The target was the NTP pyrophosphohydrolase MazG putative catalytic core domain-containing protein.

Target sequence: MKEFDKNYKLLDEMYQDDYYPAFLVDKVKDELQKVIDLLESGETDIEVVQETLDEAVCGINDLQEEFDENDSEIETVARECIAANVAYILEWFNIPIDTEEAIRERDW

Starting nanobody, numbered sequentially rather than by an antibody scheme: QVQLQESGGGLEQPGGSLRLSCATSGVKSGIFRMGWYRQAPGKQRELVATFPVPGGEEYADFVEGRFTISRDNAKNTVYLQMNGLRPEDTAVYYCHAKILSFRAAGFVDYWGQGTQVTVSS

Every structure and binding effect described here was predicted by computation, not measured.

## Trial 1: P54V/S101D/G106D

P54V/S101D/G106D ranked lower than the starting design, which remained the parent. In the binder, Pro54 of CDR2 had rested against target Lys2 and Trp92, while Ser101 and Gly106 of CDR3 grazed target Ala84 and Ala87, respectively. The variant could not be placed reliably. Two carboxylates beside small nonpolar residues may have been costly, but their effect was not separated from the valine's.

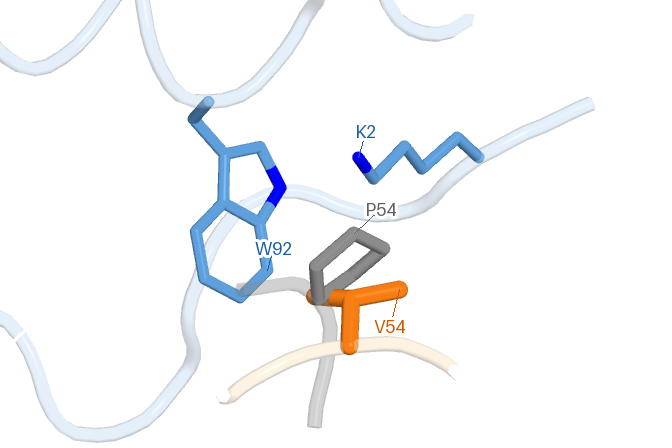
P54V is shown with target Lys2 and Trp92, the old side chain in gray, the new one in orange and the target residues in blue. These views use one predicted model apiece and draw its polar contacts as dashes; the text follows the consensus of the predictions, so the two can differ.

## Trial 2: L100P/F102L/F107W

L100P/F102L/F107W scored below the parent. All three CDR3 residues had lain against target helices: Leu100 on Ala84, Phe102 on Glu13, Glu80, Cys81 and Ala84, and Phe107 on Tyr88 and Glu91. No dependable complex emerged, perhaps because proline constrained the loop while two contacting side chains changed size.

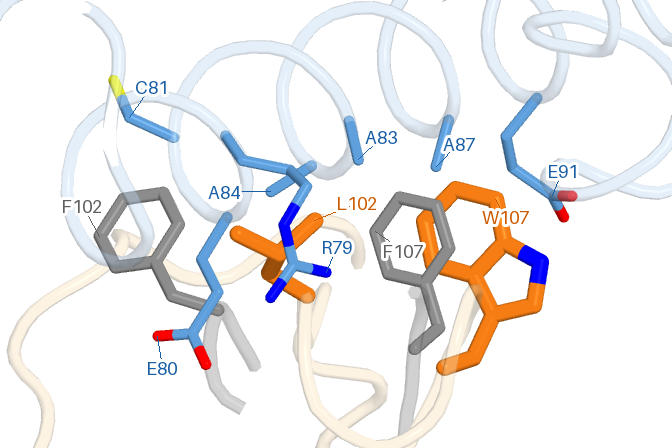
F102L and F107W are overlaid on the parent's pose, near target Glu80, Cys81, Ala84, Ala87 and Glu91.

## Trial 3: F32L/L100W

F32L/L100W was predicted to destabilize the complex. Phe32 of CDR1 had spanned target Tyr88, Glu91 and Trp92, a largely aromatic patch well suited to a ring. Leucine offered less surface there, and tryptophan at binder position 100 may have crowded target Ala84. With the variant's placement uncertain, neither explanation could be checked.

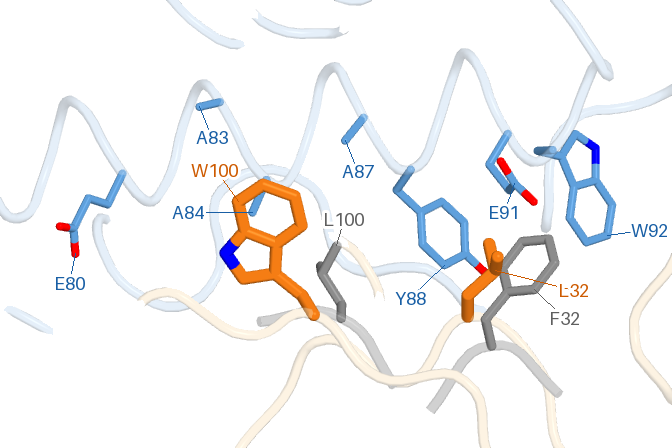
L100W and F32L appear with target Ala84, Ala87, Tyr88, Glu91 and Trp92.

## Trial 4: F32Y/G55L/F107P

The F32Y/G55L/F107P variant ranked lower than the parent. Binder Phe32 and Phe107 had shared target Tyr88 and Glu91, whereas Gly55 in CDR2 had no lasting partner. Adding a hydroxyl to one ring and removing the other plausibly disturbed that shared packing, though the model gave no trustworthy arrangement.

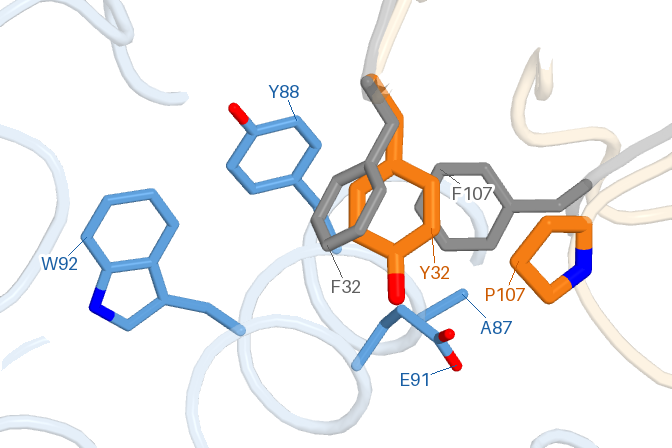
F32Y and F107P are superimposed on the parent's pose, beside target Ala87, Tyr88, Glu91 and Trp92.

## Trial 5: R33S/G55D/F102Y

R33S/G55D/F102Y scored above the parent and replaced it. Binder position 33, in CDR1, made no persistent contact before or after. The new Asp55 brushed target Lys2, and Tyr102 kept target Glu13 and Ala84 but gave up Glu80 and Cys81. A more negative binder surface near Lys2 may have helped, although no single mutation could be credited.

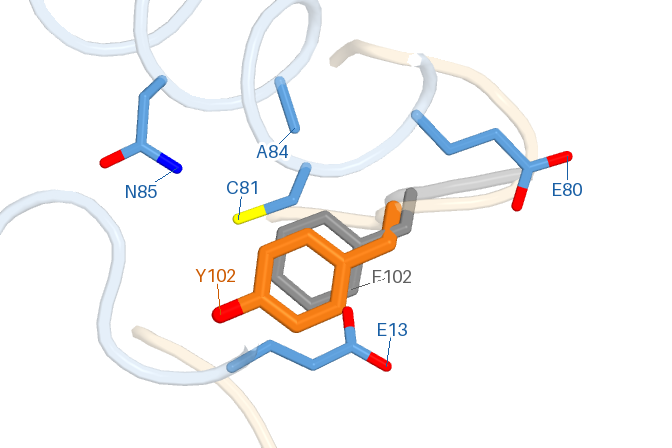
F102Y is shown among target Glu13, Glu80, Cys81, Ala84 and Asn85.

## Trial 6: Y102N

Y102N alone was predicted to destabilize the complex, so tyrosine stayed. Its ring had leaned on target Glu13 and Ala84, and with the shorter amide the binder found no well-defined position. This particular parent apparently depended on the ring's packing.

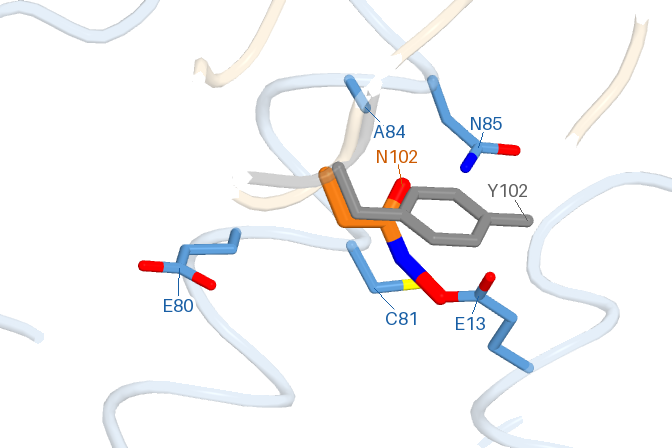
Y102N appears with target Glu13, Glu80, Cys81, Ala84 and Asn85.

## Trial 7: F32L/A105L

F32L/A105L ranked lower and was dropped. It took the binder's ring away from target Tyr88, Glu91 and Trp92, and enlarged a CDR3 alanine that had sat against target Ala83. The resulting geometry was uncertain. A second loss involving F32L suggested that the ring mattered, though the mutation had company both times.

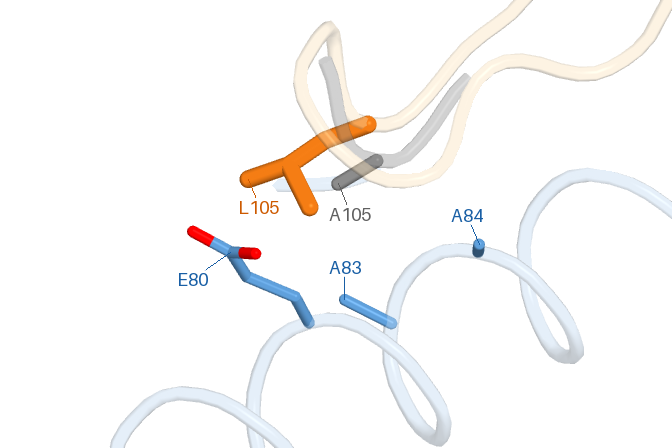
A105L is drawn beside target Glu80, Ala83 and Ala84.

## Trial 8: S33V/D55G

With S33V/D55G, the design scored below the parent. Binder residue 33 still had no consistent partner, and returning to Gly55 removed the faint contact with target Lys2. That fitted a useful attraction between aspartate and lysine, although valine could also have acted indirectly through CDR1.

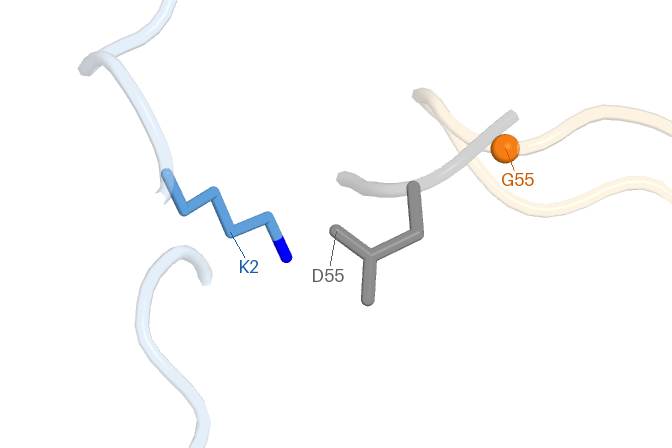
D55G is shown with target Lys2.

## Trial 9: G30P

G30P ranked far higher and became the parent. Gly30 in CDR1 had made no regular contact, but proline settled against target Tyr8, and binder Pro54 regained its packing against target Lys2. Proline supplies a nonpolar ring suited to an aromatic neighbor and restricts a backbone that glycine leaves flexible. Either property could have contributed to this large gain from one mutation.

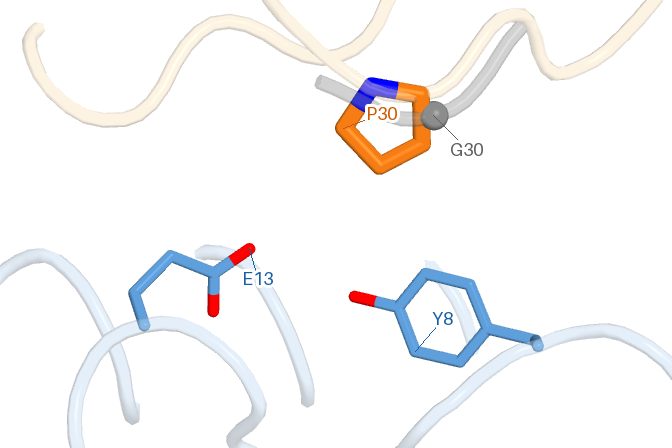
G30P appears alongside target Tyr8 and Glu13.

## Trial 10: P54H/R103L

P54H/R103L ranked about level with the parent and was not kept. Binder His54 retained target Trp92, lost Lys2 and formed a hydrogen bond to Asn94. In CDR3, Leu103 only skimmed target Glu80, as arginine had, while Ala105 lost its packing against target Ala83. The gains and losses may simply have cancelled.

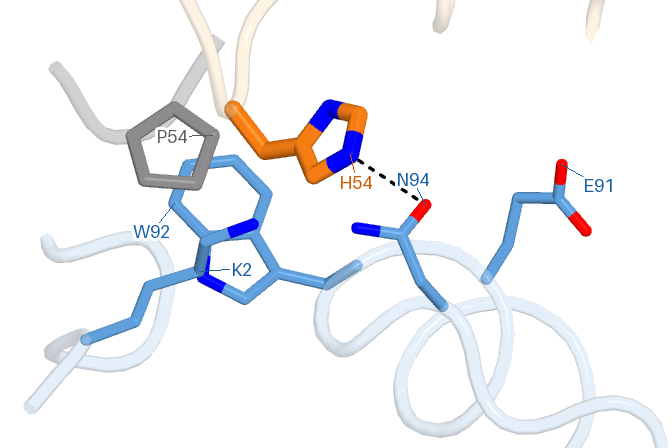
P54H is drawn with target Lys2, Glu91, Trp92 and Asn94.

## Trial 11: F32W/F107W

F32W/F107W was predicted to destabilize the complex severely. Between them, the two binder phenylalanines had covered target Ala87, Tyr88, Glu91 and Trp92. The variant had no convincing binding mode, so aromatic character alone seemed insufficient. Two larger indoles may not have fitted on the same stretch of helix.

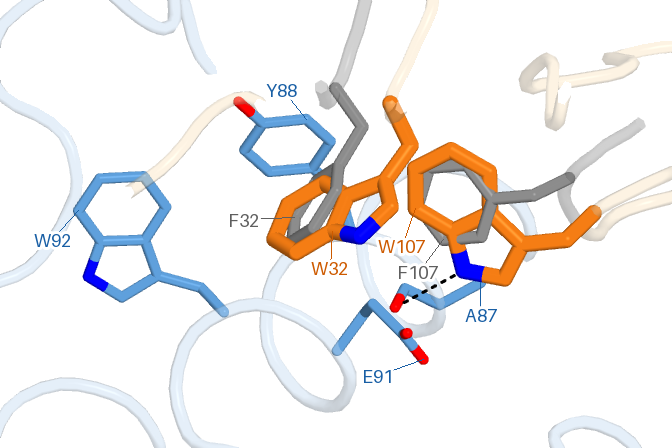
F32W and F107W are shown with target Ala87, Tyr88, Glu91 and Trp92.

## Trial 12: L100M/Y102Q/A105L

L100M/Y102Q/A105L scored far below the parent. In CDR3, Leu100 had contacted target Ala84 and Tyr88, and Tyr102 target Glu13 and Ala84. Binder Ala105 had nestled against target Ala83, with a backbone hydrogen bond to Thr99. More flexible side chains at the first two sites and added bulk at the third may have spoiled this fit, but no reliable structure showed how.

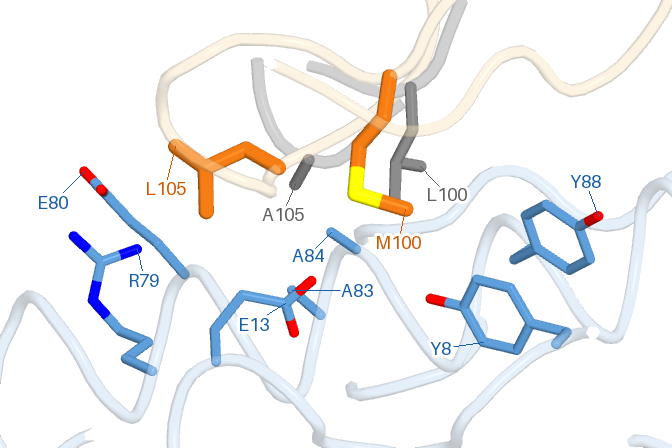
A105L and L100M are laid over the parent's pose, near target Tyr8, Glu80, Ala83, Ala84 and Tyr88.

## Trial 13: G106Q

The single mutation G106Q ranked far lower. Binder Gly106 had made only glancing contact with target Ala87, and glutamine held none. The losses extended along CDR3, as Tyr102 left target Glu13 and Phe107 left target Ala87. Glycine probably allowed a backbone shape or close approach that positioned its neighbors.

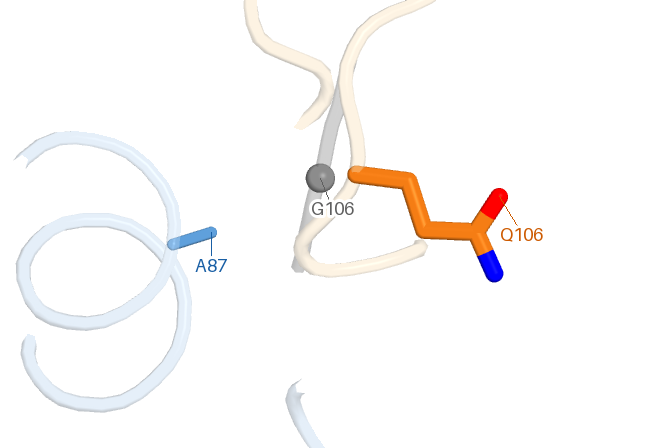
G106Q appears beside target Ala87.

## Trial 14: P54R/Y102F/F107H

P54R/Y102F/F107H was predicted to destabilize the complex greatly. Arginine brought positive charge to a binder site that had touched target Lys2 and Trp92, and histidine put a smaller, more polar ring where Phe107 had met target Ala87, Tyr88 and Glu91. Phe102, also present in the starting binder, removed a hydroxyl from the ring contacting target Glu13 and Ala84. Repulsion and poorer packing were both plausible, but the binder's position was unresolved.

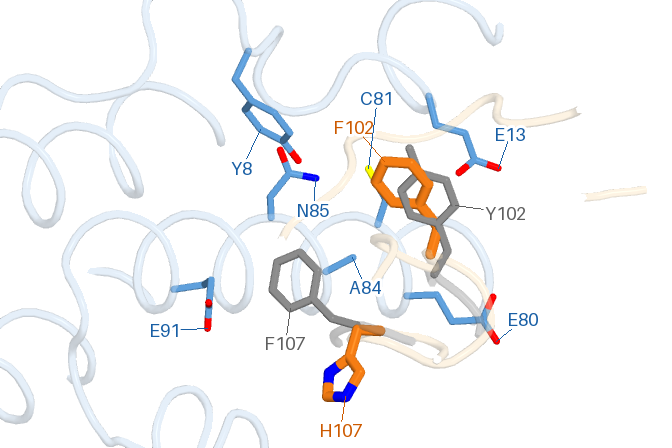
Y102F and F107H are drawn with target Tyr8, Glu13, Cys81, Ala84 and Glu91.

## Trial 15: F32R/P54Y/Y102K

F32R/P54Y/Y102K scored far below the parent. Flexible cations replaced the binder rings at 32 and 102, and a bulky tyrosine replaced the proline beside target Lys2 and Trp92. Although target Glu91 and Glu13 offered opposite charges, no credible complex resulted. Any charge pairing seemingly failed to repay the disrupted packing.

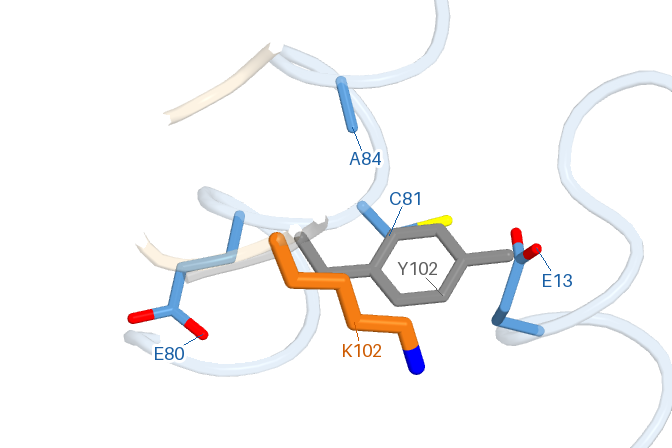
Y102K is overlaid on the parent's pose, with target Glu13, Glu80, Cys81 and Ala84.

## Trial 16: P52S/P54A

P52S/P54A ranked higher and was carried forward. Binder residue 52 remained without a stable contact, while Ala54 kept target Trp92 and released Lys2. That lysine now formed a salt bridge with binder Asp55. Removing two prolines may have let CDR2 adjust to make the ion pair, outweighing the lost packing of binder Ala105 against target Ala83.

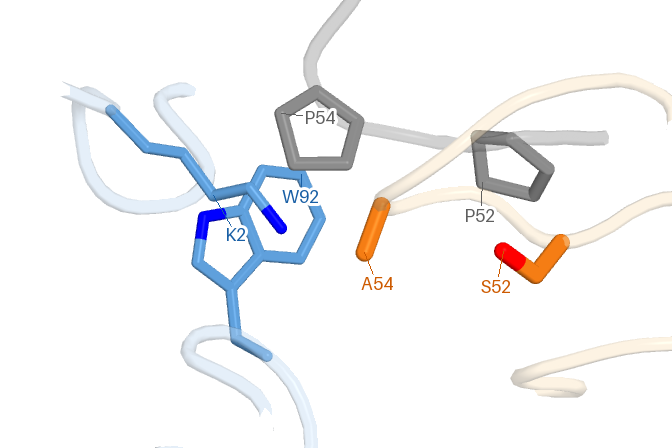
P54A and P52S are shown with target Lys2 and Trp92.

## Trial 17: K28T/E57P/Y102N

K28T/E57P/Y102N was predicted to stabilize the complex and became the parent. Neither position 28 in CDR1 nor 57 in CDR2 engaged the target consistently, before or after. Binder Asn102 exchanged the ring's packing against target Glu13 and Ala84 for a hydrogen bond to Glu13 and contact with Cys81. The same mutation had lost in trial 6, so its two companions or the intervening changes may have positioned the amide or offset its cost.

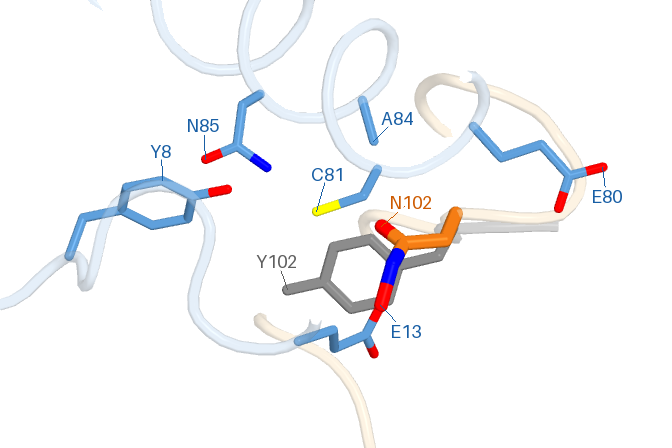
Y102N appears among target Tyr8, Glu13, Glu80, Cys81, Ala84 and Asn85.

## Trial 18: L100K

L100K ranked far lower, and leucine was retained. Binder Leu100 had sat among target Tyr8, Ala84 and Tyr88. Lysine still reached both tyrosines but lost Ala84, and binder Phe107 slipped off target Ala87. This largely nonpolar site probably suited a branched hydrocarbon better than a long chain whose charge needs water.

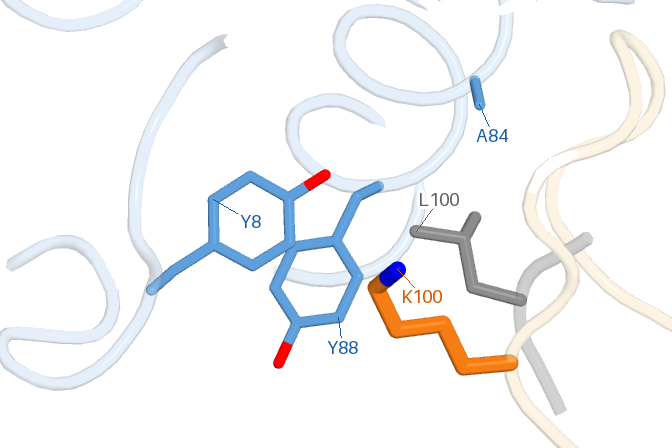
L100K is drawn with target Tyr8, Ala84 and Tyr88.

## The final design and the target's preferences

The best design came from trial 17. It carried K28T/G30P/R33S/P52S/P54A/G55D/E57P/F102N, ranked far higher than the start and had a confidently predicted interface.

Final sequence: QVQLQESGGGLEQPGGSLRLSCATSGVTSPIFSMGWYRQAPGKQRELVATFSVADGPEYADFVEGRFTISRDNAKNTVYLQMNGLRPEDTAVYYCHAKILSNRAAGFVDYWGQGTQVTVSS

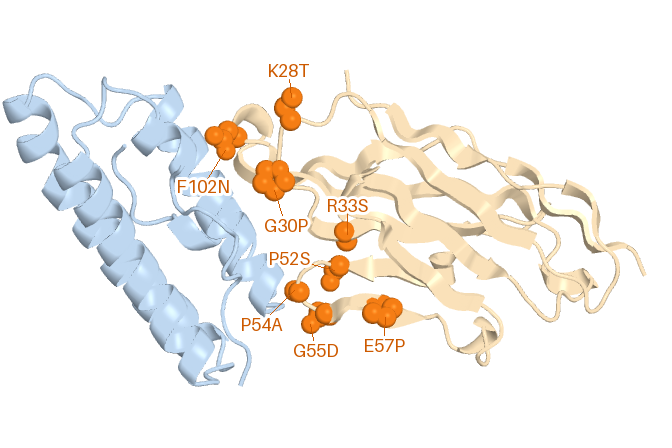
The whole final complex shows the target in pale blue, the binder in pale orange and the side chains that differ from the start as orange spheres.

The predictions favored preserving a nonpolar core against the target's helical surface. Binder Phe32 and Phe107 shared target Tyr88 and Glu91, Leu100 lay among target Tyr8, Ala84 and Tyr88, and the compact Val53 and Ala54 joined Phe32 on target Trp92. Polar pairs complemented this core: binder Lys98 with target Glu91, binder Asp55 with target Lys2 and Asn94, and binder Asn102 with target Glu13. That asparagine was accepted only in the later background; earlier, tyrosine was preferred.

The predictions also favored proline at binder position 30 and glycine at 106. Neither was among the final design's main contacts, suggesting that both served partly by shaping their loops. The clearest things to avoid were lysine at 100 and glutamine at 106, each tested alone. Replacing Phe32 or Phe107, or enlarging Ala105, was also consistently disfavored, though that evidence came only from combined mutations.